A minibinder for a bacterial PilZ domain

An aspartate stands out on one strand of the target, a bacterial PilZ domain-containing protein, placing a negative charge beside a patch of methionine, valine and leucine. A helical minibinder of 94 residues lies across this surface. All structures and binding effects here are computed, and none has been measured.

Target sequence: MFEAKRRFQRIRTDAEAKISAPIMGGVPDKARVGELGLGGCLFHTEERIGVGRMFMLYLNLAGREVSAVVKILYDYVNEDGMVCSGAEFLDVEDEDLAVLTGFIDKHVSGTPATLN

Starting binder: MRRASSEAIDRFFEALAESFRRFLAESRRRGKPLSPTRKAILLLFMADELAEREGIDLEEVRDRVRDLVRAILGPSDDALYDRVFRIFDRYRRR

Here is the predicted structure of the unmutated complex.
């Protein structure tokens, strides 16, 4: 499984996450990650963070915490009034990247060849 | 373009140091201290965001910010330093 194509796969999930922002962050906000890939995620929060913002995201993936430096690329409000943010991972350390890869691979391995 | 006053530059570095120190303290409270690479990346983006708020051209303070990054990375290889600035240059323009 050495093909670069896996790096761009995204899975649907429901993972707890916490946000720690360097400039605007007093108290870390909670988030829920609904889509996850090796290069980023889609998560929702009760309040808008803002496009272009950069912060630490701590994801709980089946009891294992992964952290990443992220940047918000876009956001929108969903039908439930939650703010959904699409974020790119700017930095994920090798140990966490291995956890993330394994989590995504388990999800993809159980999925039929058609999409997901 | 307009040059920032000496006092504005001093306030910038005081605010940057204060914000960075607070953020590092919060990360330690989580039991997850940041790696030097991650500290350097976050410092650069904090500096960029703070410079924008204060109306300071980041190029006027770049040499001192670069020195801070080098201090954080330690006697590190130049490849790590270059990677940090490549990430910064790539993402600050989006």
């Amino acid at each position: 499984m050495f093909e670069a194509k896996r790096r761009f796969q995204r899975i649907r999930t429901d993972a707890e996450a916490k946000i720690s922002a360097p400039i605007m962050g007093g108290v870390p906000d909670k988030a829920r990650v609904g889509e996850l890939g090796l290069g980023g995620c889609l998560f929702h929060t009760e309040e808008r963070i803002g496009v272009g913002r950069m912060f630490m995201l701590y994801l709980n993936l089946a009891g294992r915490e992964v952290s990443a430096v992220v940047k918000i690329l876009y956001d929108y409000v969903n039908e439930d009034g939650m703010v959904c943010s699409g974020a790119e991972f700017l930095d994920v350390e090798d140990e966490d990247l291995a956890v993330l890869t394994g989590f995504i691979d388990k999800h993809v391995s159980g999925t039929p060849a058609t999409l997901n | 373009m307009r040059r920032a006053s000496s006092e504005a530059i001093d306030r910038f570095f005081e605010a940057l140091a204060e914000s960075f120190r607070r953020f590092l303290a919060e990360s330690r409270r989580r039991g997850k201290p940041l790696s030097p690479t991650r500290k350097a990346i976050l410092l650069l983006f904090m500096a960029d965001e703070l410079a924008e708020r204060e109306g300071i051209d980041l190029e006027e303070v770049r040499d001192r910010v670069r020195d801070l990054v080098r201090a954080i990375l330690g006697p590190s290889d130049d490849a790590l330093y270059d990677r940090v600035f490549r990430i910064f240059d790539r993402y600050r323009r989006r």

That aspartate is the target's Asp91, initially paired with the binder's Arg38 and Arg83. Each design makes replacements in the running best, beginning with the starting binder.

Design 1. R94L: predicted binding improves over the running best. The binder's last residue only grazes target Lys71, whether arginine or leucine. Elsewhere, binder Arg90 gains a salt bridge to target Glu88, while binder Leu34 leaves target Met56. These shifts offer no clear explanation, but Leu94 is carried forward.

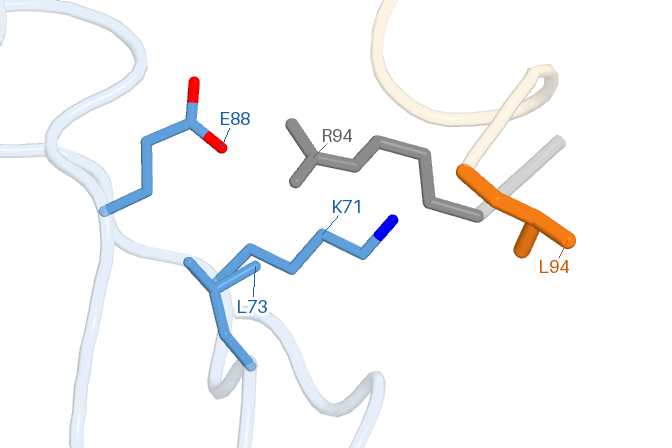
R94L near target Lys71, Leu73 and Glu88, with the old side chain gray, the new one orange and target residues blue. In every panel, a dashed line is a polar contact in that particular model; the discussion ignores those that don't recur across predictions.

Design 2. When it comes to F45Y/I87Q/R90E, predicted binding gets worse. Binder Tyr45 keeps target Met54 and Leu90 but loses Val69. Binder Gln87 hydrogen-bonds to the target's Leu90 backbone, while Glu90 gives up the bridge to target Glu88. Putting one acid near another plausibly hurts, though the three effects cannot be separated.

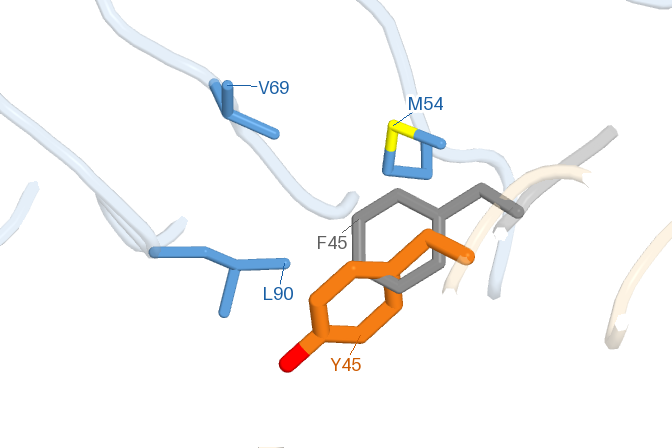
F45Y with target Met54, Val69 and Leu90.

Design 3. E26D/K32Q/R83V in the binder: likely a poorer binder than the running best, by prediction. Binder position 26 makes no lasting contact either way. Gln32 trades a salt bridge with target Glu65 for a hydrogen bond and rests on target Tyr58, while Val83 loses target Asp91. The lost charge pairing may be the cost.

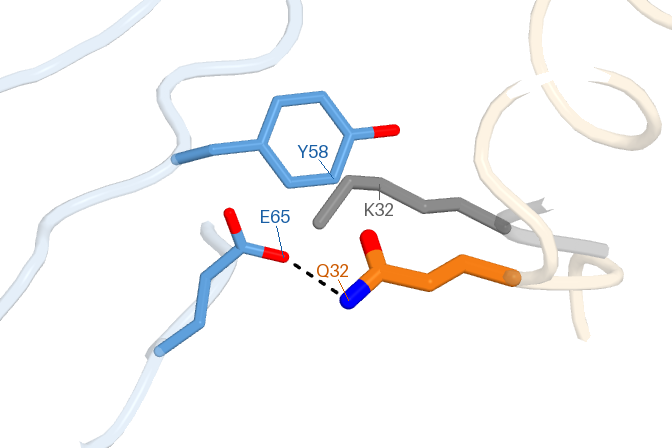
K32Q with target Tyr58 and Glu65.

Design 4. Here K32H/R53I renders the modelled binder about as sticky as before, and the running best stays. Binder His32 lies against target Tyr58 and hydrogen-bonds to Glu65, perhaps offsetting the lost salt bridge. On helix 2, binder position 53 moves from target Ile23 to Met24.

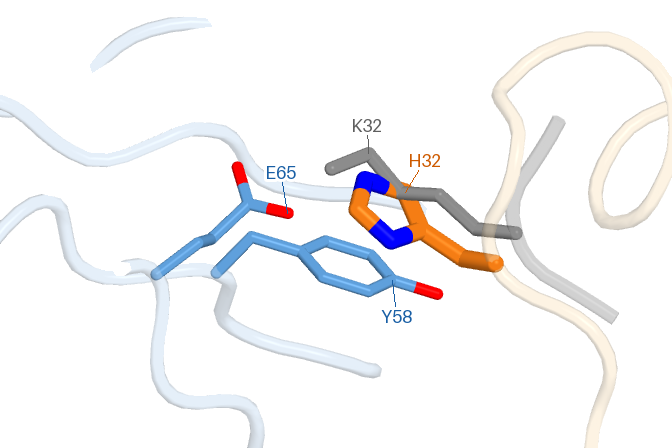
K32H with target Tyr58 and Glu65.

Design 5. As for I41Q/L50M/I87M, the binder is predicted to bind far worse. Its Gln41 still touches target Asp91, Met50 settles against target Ile23, and Met87 only brushes target Leu90. Binder Arg83 and Arg90 both lose their salt bridges, so the replacements may unsettle helix 4.

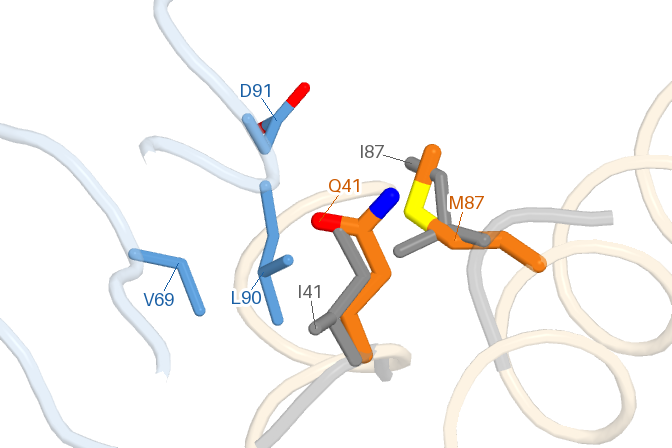
I41Q/I87M with target Val69, Leu90 and Asp91.

Design 6. R38Y: predicted binding deteriorates sharply. Binder Arg38, on helix 2, lies across target Met56 and Val69, hydrogen-bonds to Ser67 and pairs with Asp91. With tyrosine, no reliable bound arrangement emerges. A rigid, neutral ring probably cannot substitute for a flexible chain with a positive tip.

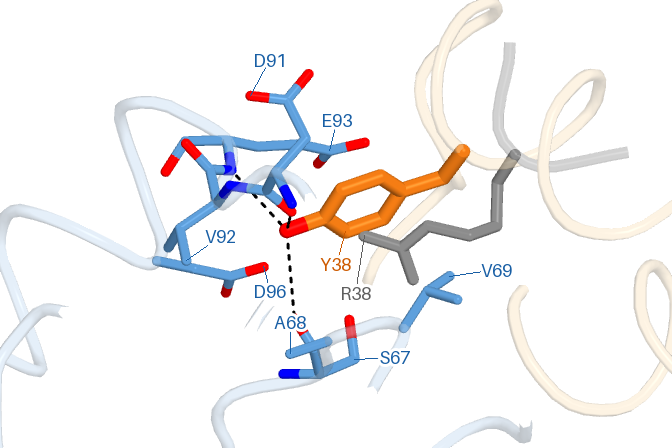
R38Y with target Ser67, Val69, Asp91 and Glu93.

Design 7. With I87A/L94V, predicted binding gets worse. The smaller side chains give up light contacts with target Leu90, Asp91 and Lys71. Binder Ile41 and Arg83 also lose target Asp91, suggesting that even peripheral residues may help seat the helices.

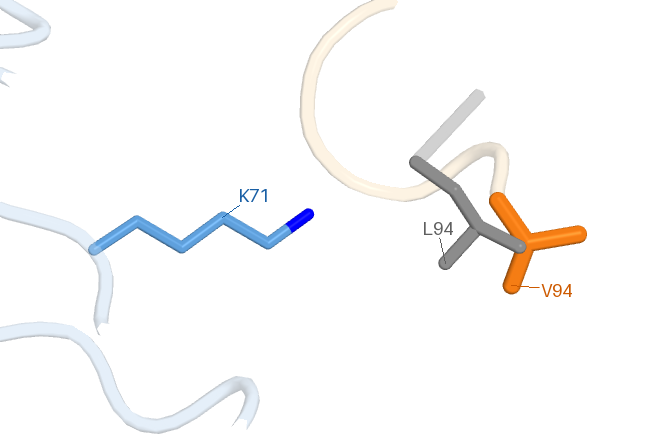
L94V near target Lys71.

Design 8. I41Q/L42R/R90E in the binder: a far poorer binder in the prediction. No dependable complex is modelled, so the new contacts are unknown. Arg42 brings charge where leucine lay on target Met56, and Glu90 reverses the charge that paired with target Glu88. Either could be disruptive, and Gln41 may contribute.

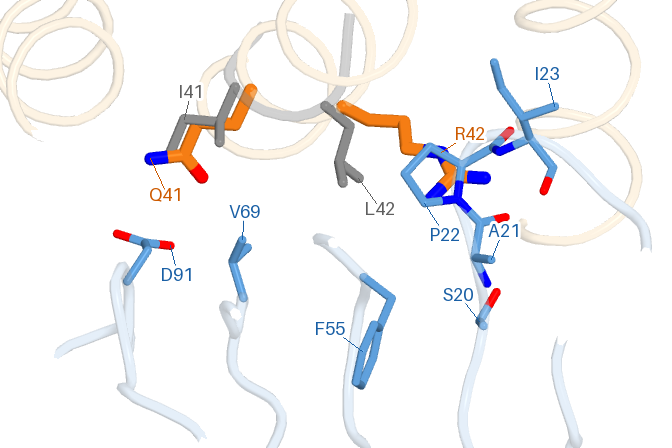
I41Q/L42R laid onto the earlier design's pose, with target Pro22, Val69 and Asp91.

Design 9. Here K32R/F45Y renders the modelled binder stickier toward the target, and both are carried forward. Binder Arg32 keeps the bridge to target Glu65 and adds packing on Tyr58, as arginine's flat tip readily does with rings. Binder Tyr45 retains target Met54 and exchanges Val69 and Leu90 for Pro22. Tyr45 also appeared in the weaker design 2, so its own contribution is uncertain.

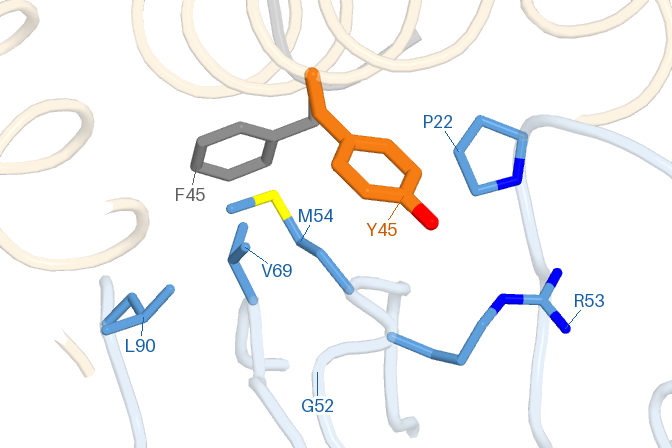
F45Y with target Pro22, Met54, Val69 and Leu90.

Design 10. As for F23E/L94A, the binder ends up far worse in predicted binding. On helix 1, Phe23 covered target Ser20, Ala21 and Pro22. Glutamate hydrogen-bonds to Ser20 and touches Pro22 but loses Ala21, while binder Ala94 meets target Lys71. Exchanging a broad nonpolar ring for a charge seems the likelier cause.

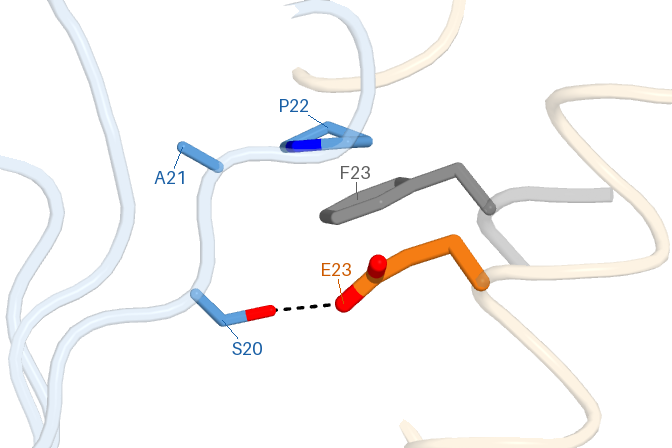
F23E with target Ser20, Ala21 and Pro22.

Design 11. R38F/R53E: predicted binding falls far below the running best. The binder finds no convincing placement. Its Arg53 only skimmed target Met24, whereas Arg38 engaged target Ser67 and Asp91 through polar bonds that phenylalanine's ring cannot make. Given design 6, position 38 is the main suspect.

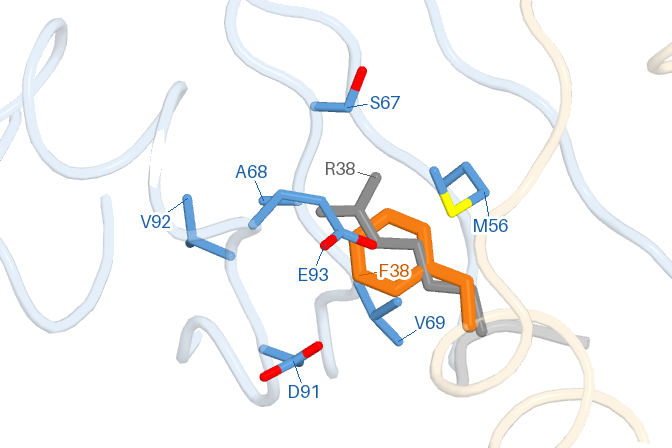
R38F with target Met56, Ser67, Val69 and Asp91.

Design 12. When it comes to R38L/L94R, predicted binding gets much worse, again without a trustworthy complex. Binder Arg94 was compatible with docking at the start, which points toward Leu38. Leucine could suit target Met56 and Val69, but offers no charge to Asp91.

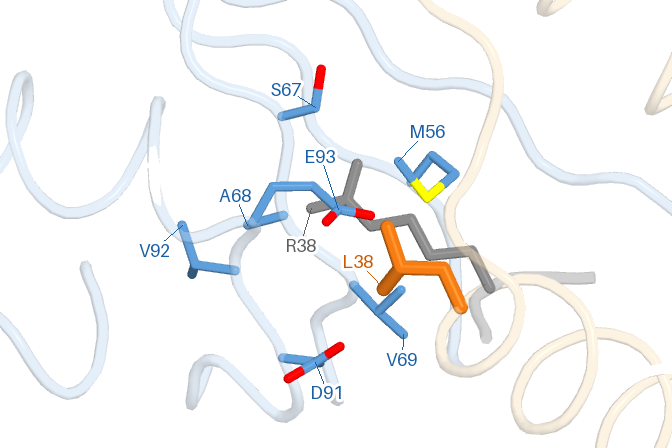
R38L with target Met56, Val69, Asp91 and Glu93.

Design 13. Y91F in the binder: predicted to be poorer than the running best. This helix 4 residue keeps its backbone hydrogen bond to target Lys71, but the ring loses target Met54 and meets Glu88. The missing hydroxyl had no steady hydrogen bond in the running best, so altered packing is only a tentative explanation.

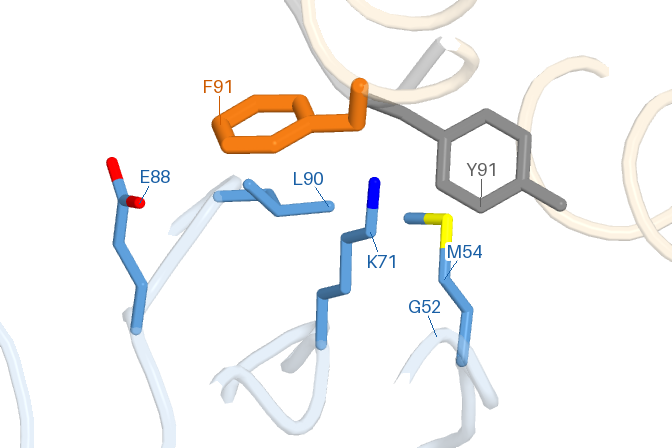
Y91F with target Met54, Lys71, Glu88 and Leu90.

Design 14. Here L42M renders the modelled binder less sticky. Methionine keeps target Met56 and reaches Pro22, Met54 and Val69, yet binder Phe23, Leu34 and Arg38 each lose contact elsewhere. The longer chain may displace its neighbours, so touching more of the target need not help.

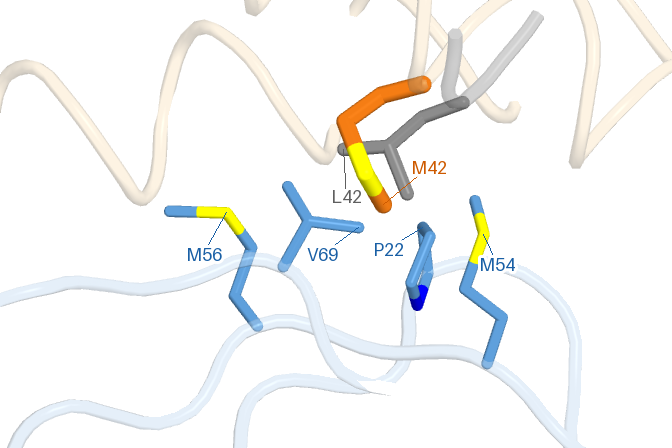
L42M with target Pro22, Met54, Met56 and Val69.

Design 15. As for R38K, the binder is predicted to bind better, and lysine is carried forward. It gives up the hydrogen bonds to target Ser67 but still lies on Met56 and Val69, and now bridges to Glu93 as well as Asp91. A positive charge on a long stalk appears to be what this position needs.

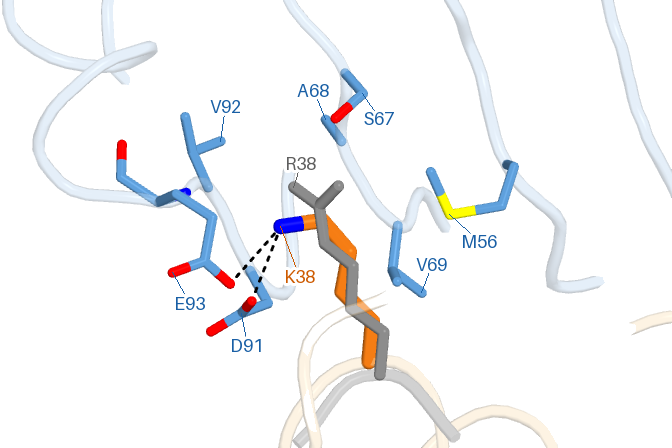
R38K with target Met56, Ala68, Val69, Asp91 and Glu93.

Design 16. K38R/E49V/L94R: predicted binding improves, and all three are kept. Binder Arg38 regains target Ser67 while pairing with both Asp91 and Glu93. Val49 replaces an acid against target Ile23, which binder Leu50 now joins, and Arg94 makes no lasting contact. Since the other two replacements restore earlier residues, a more nonpolar cover for Ile23 is a plausible benefit, though E49V is never tested alone.

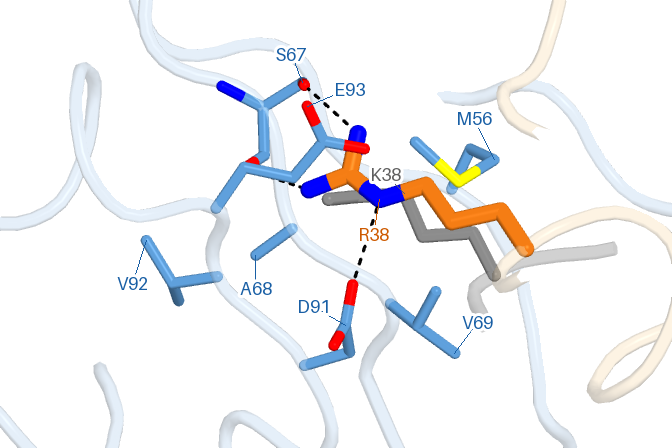
K38R with target Met56, Ser67, Asp91 and Glu93.

Design 16 is the overall best. It differs from the start only by K32R/F45Y/E49V, and is predicted to bind far better, with a confidently modelled interface.

Final binder: MRRASSEAIDRFFEALAESFRRFLAESRRRGRPLSPTRKAILLLYMADVLAEREGIDLEEVRDRVRDLVRAILGPSDDALYDRVFRIFDRYRRR

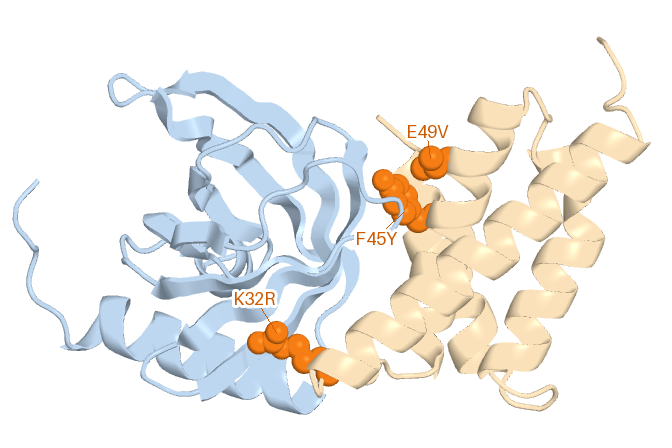
The final complex, with the target pale blue, the binder pale orange and side chains that differ from the start as orange spheres.

The predictions favor a nonpolar centre edged with positive charges. The clearest requirement is arginine or lysine at binder position 38, crossing target Met56 and Val69 to reach Asp91 and Glu93. Less directly, since they are only changed alongside other residues, they favor binder Arg32 against target Tyr58 and Glu65, Arg83 against target Asp91, and Arg90 against target Glu88.

For packing, the favored design uses binder Phe23 over target Ser20 to Pro22, Ile41, Leu42 and Tyr45 around target Met54, and Met46, Val49 and Leu50 around target Ile23. Binder Ile87 and Tyr91 cover target Leu90 and Lys71, respectively.

In the binder, the predictions argue against aromatic or purely nonpolar residues at 38, methionine at 42 and phenylalanine at 91. Combined replacements also counsel caution with acids at 23 or 90, glutamine at 41 and arginine at 42.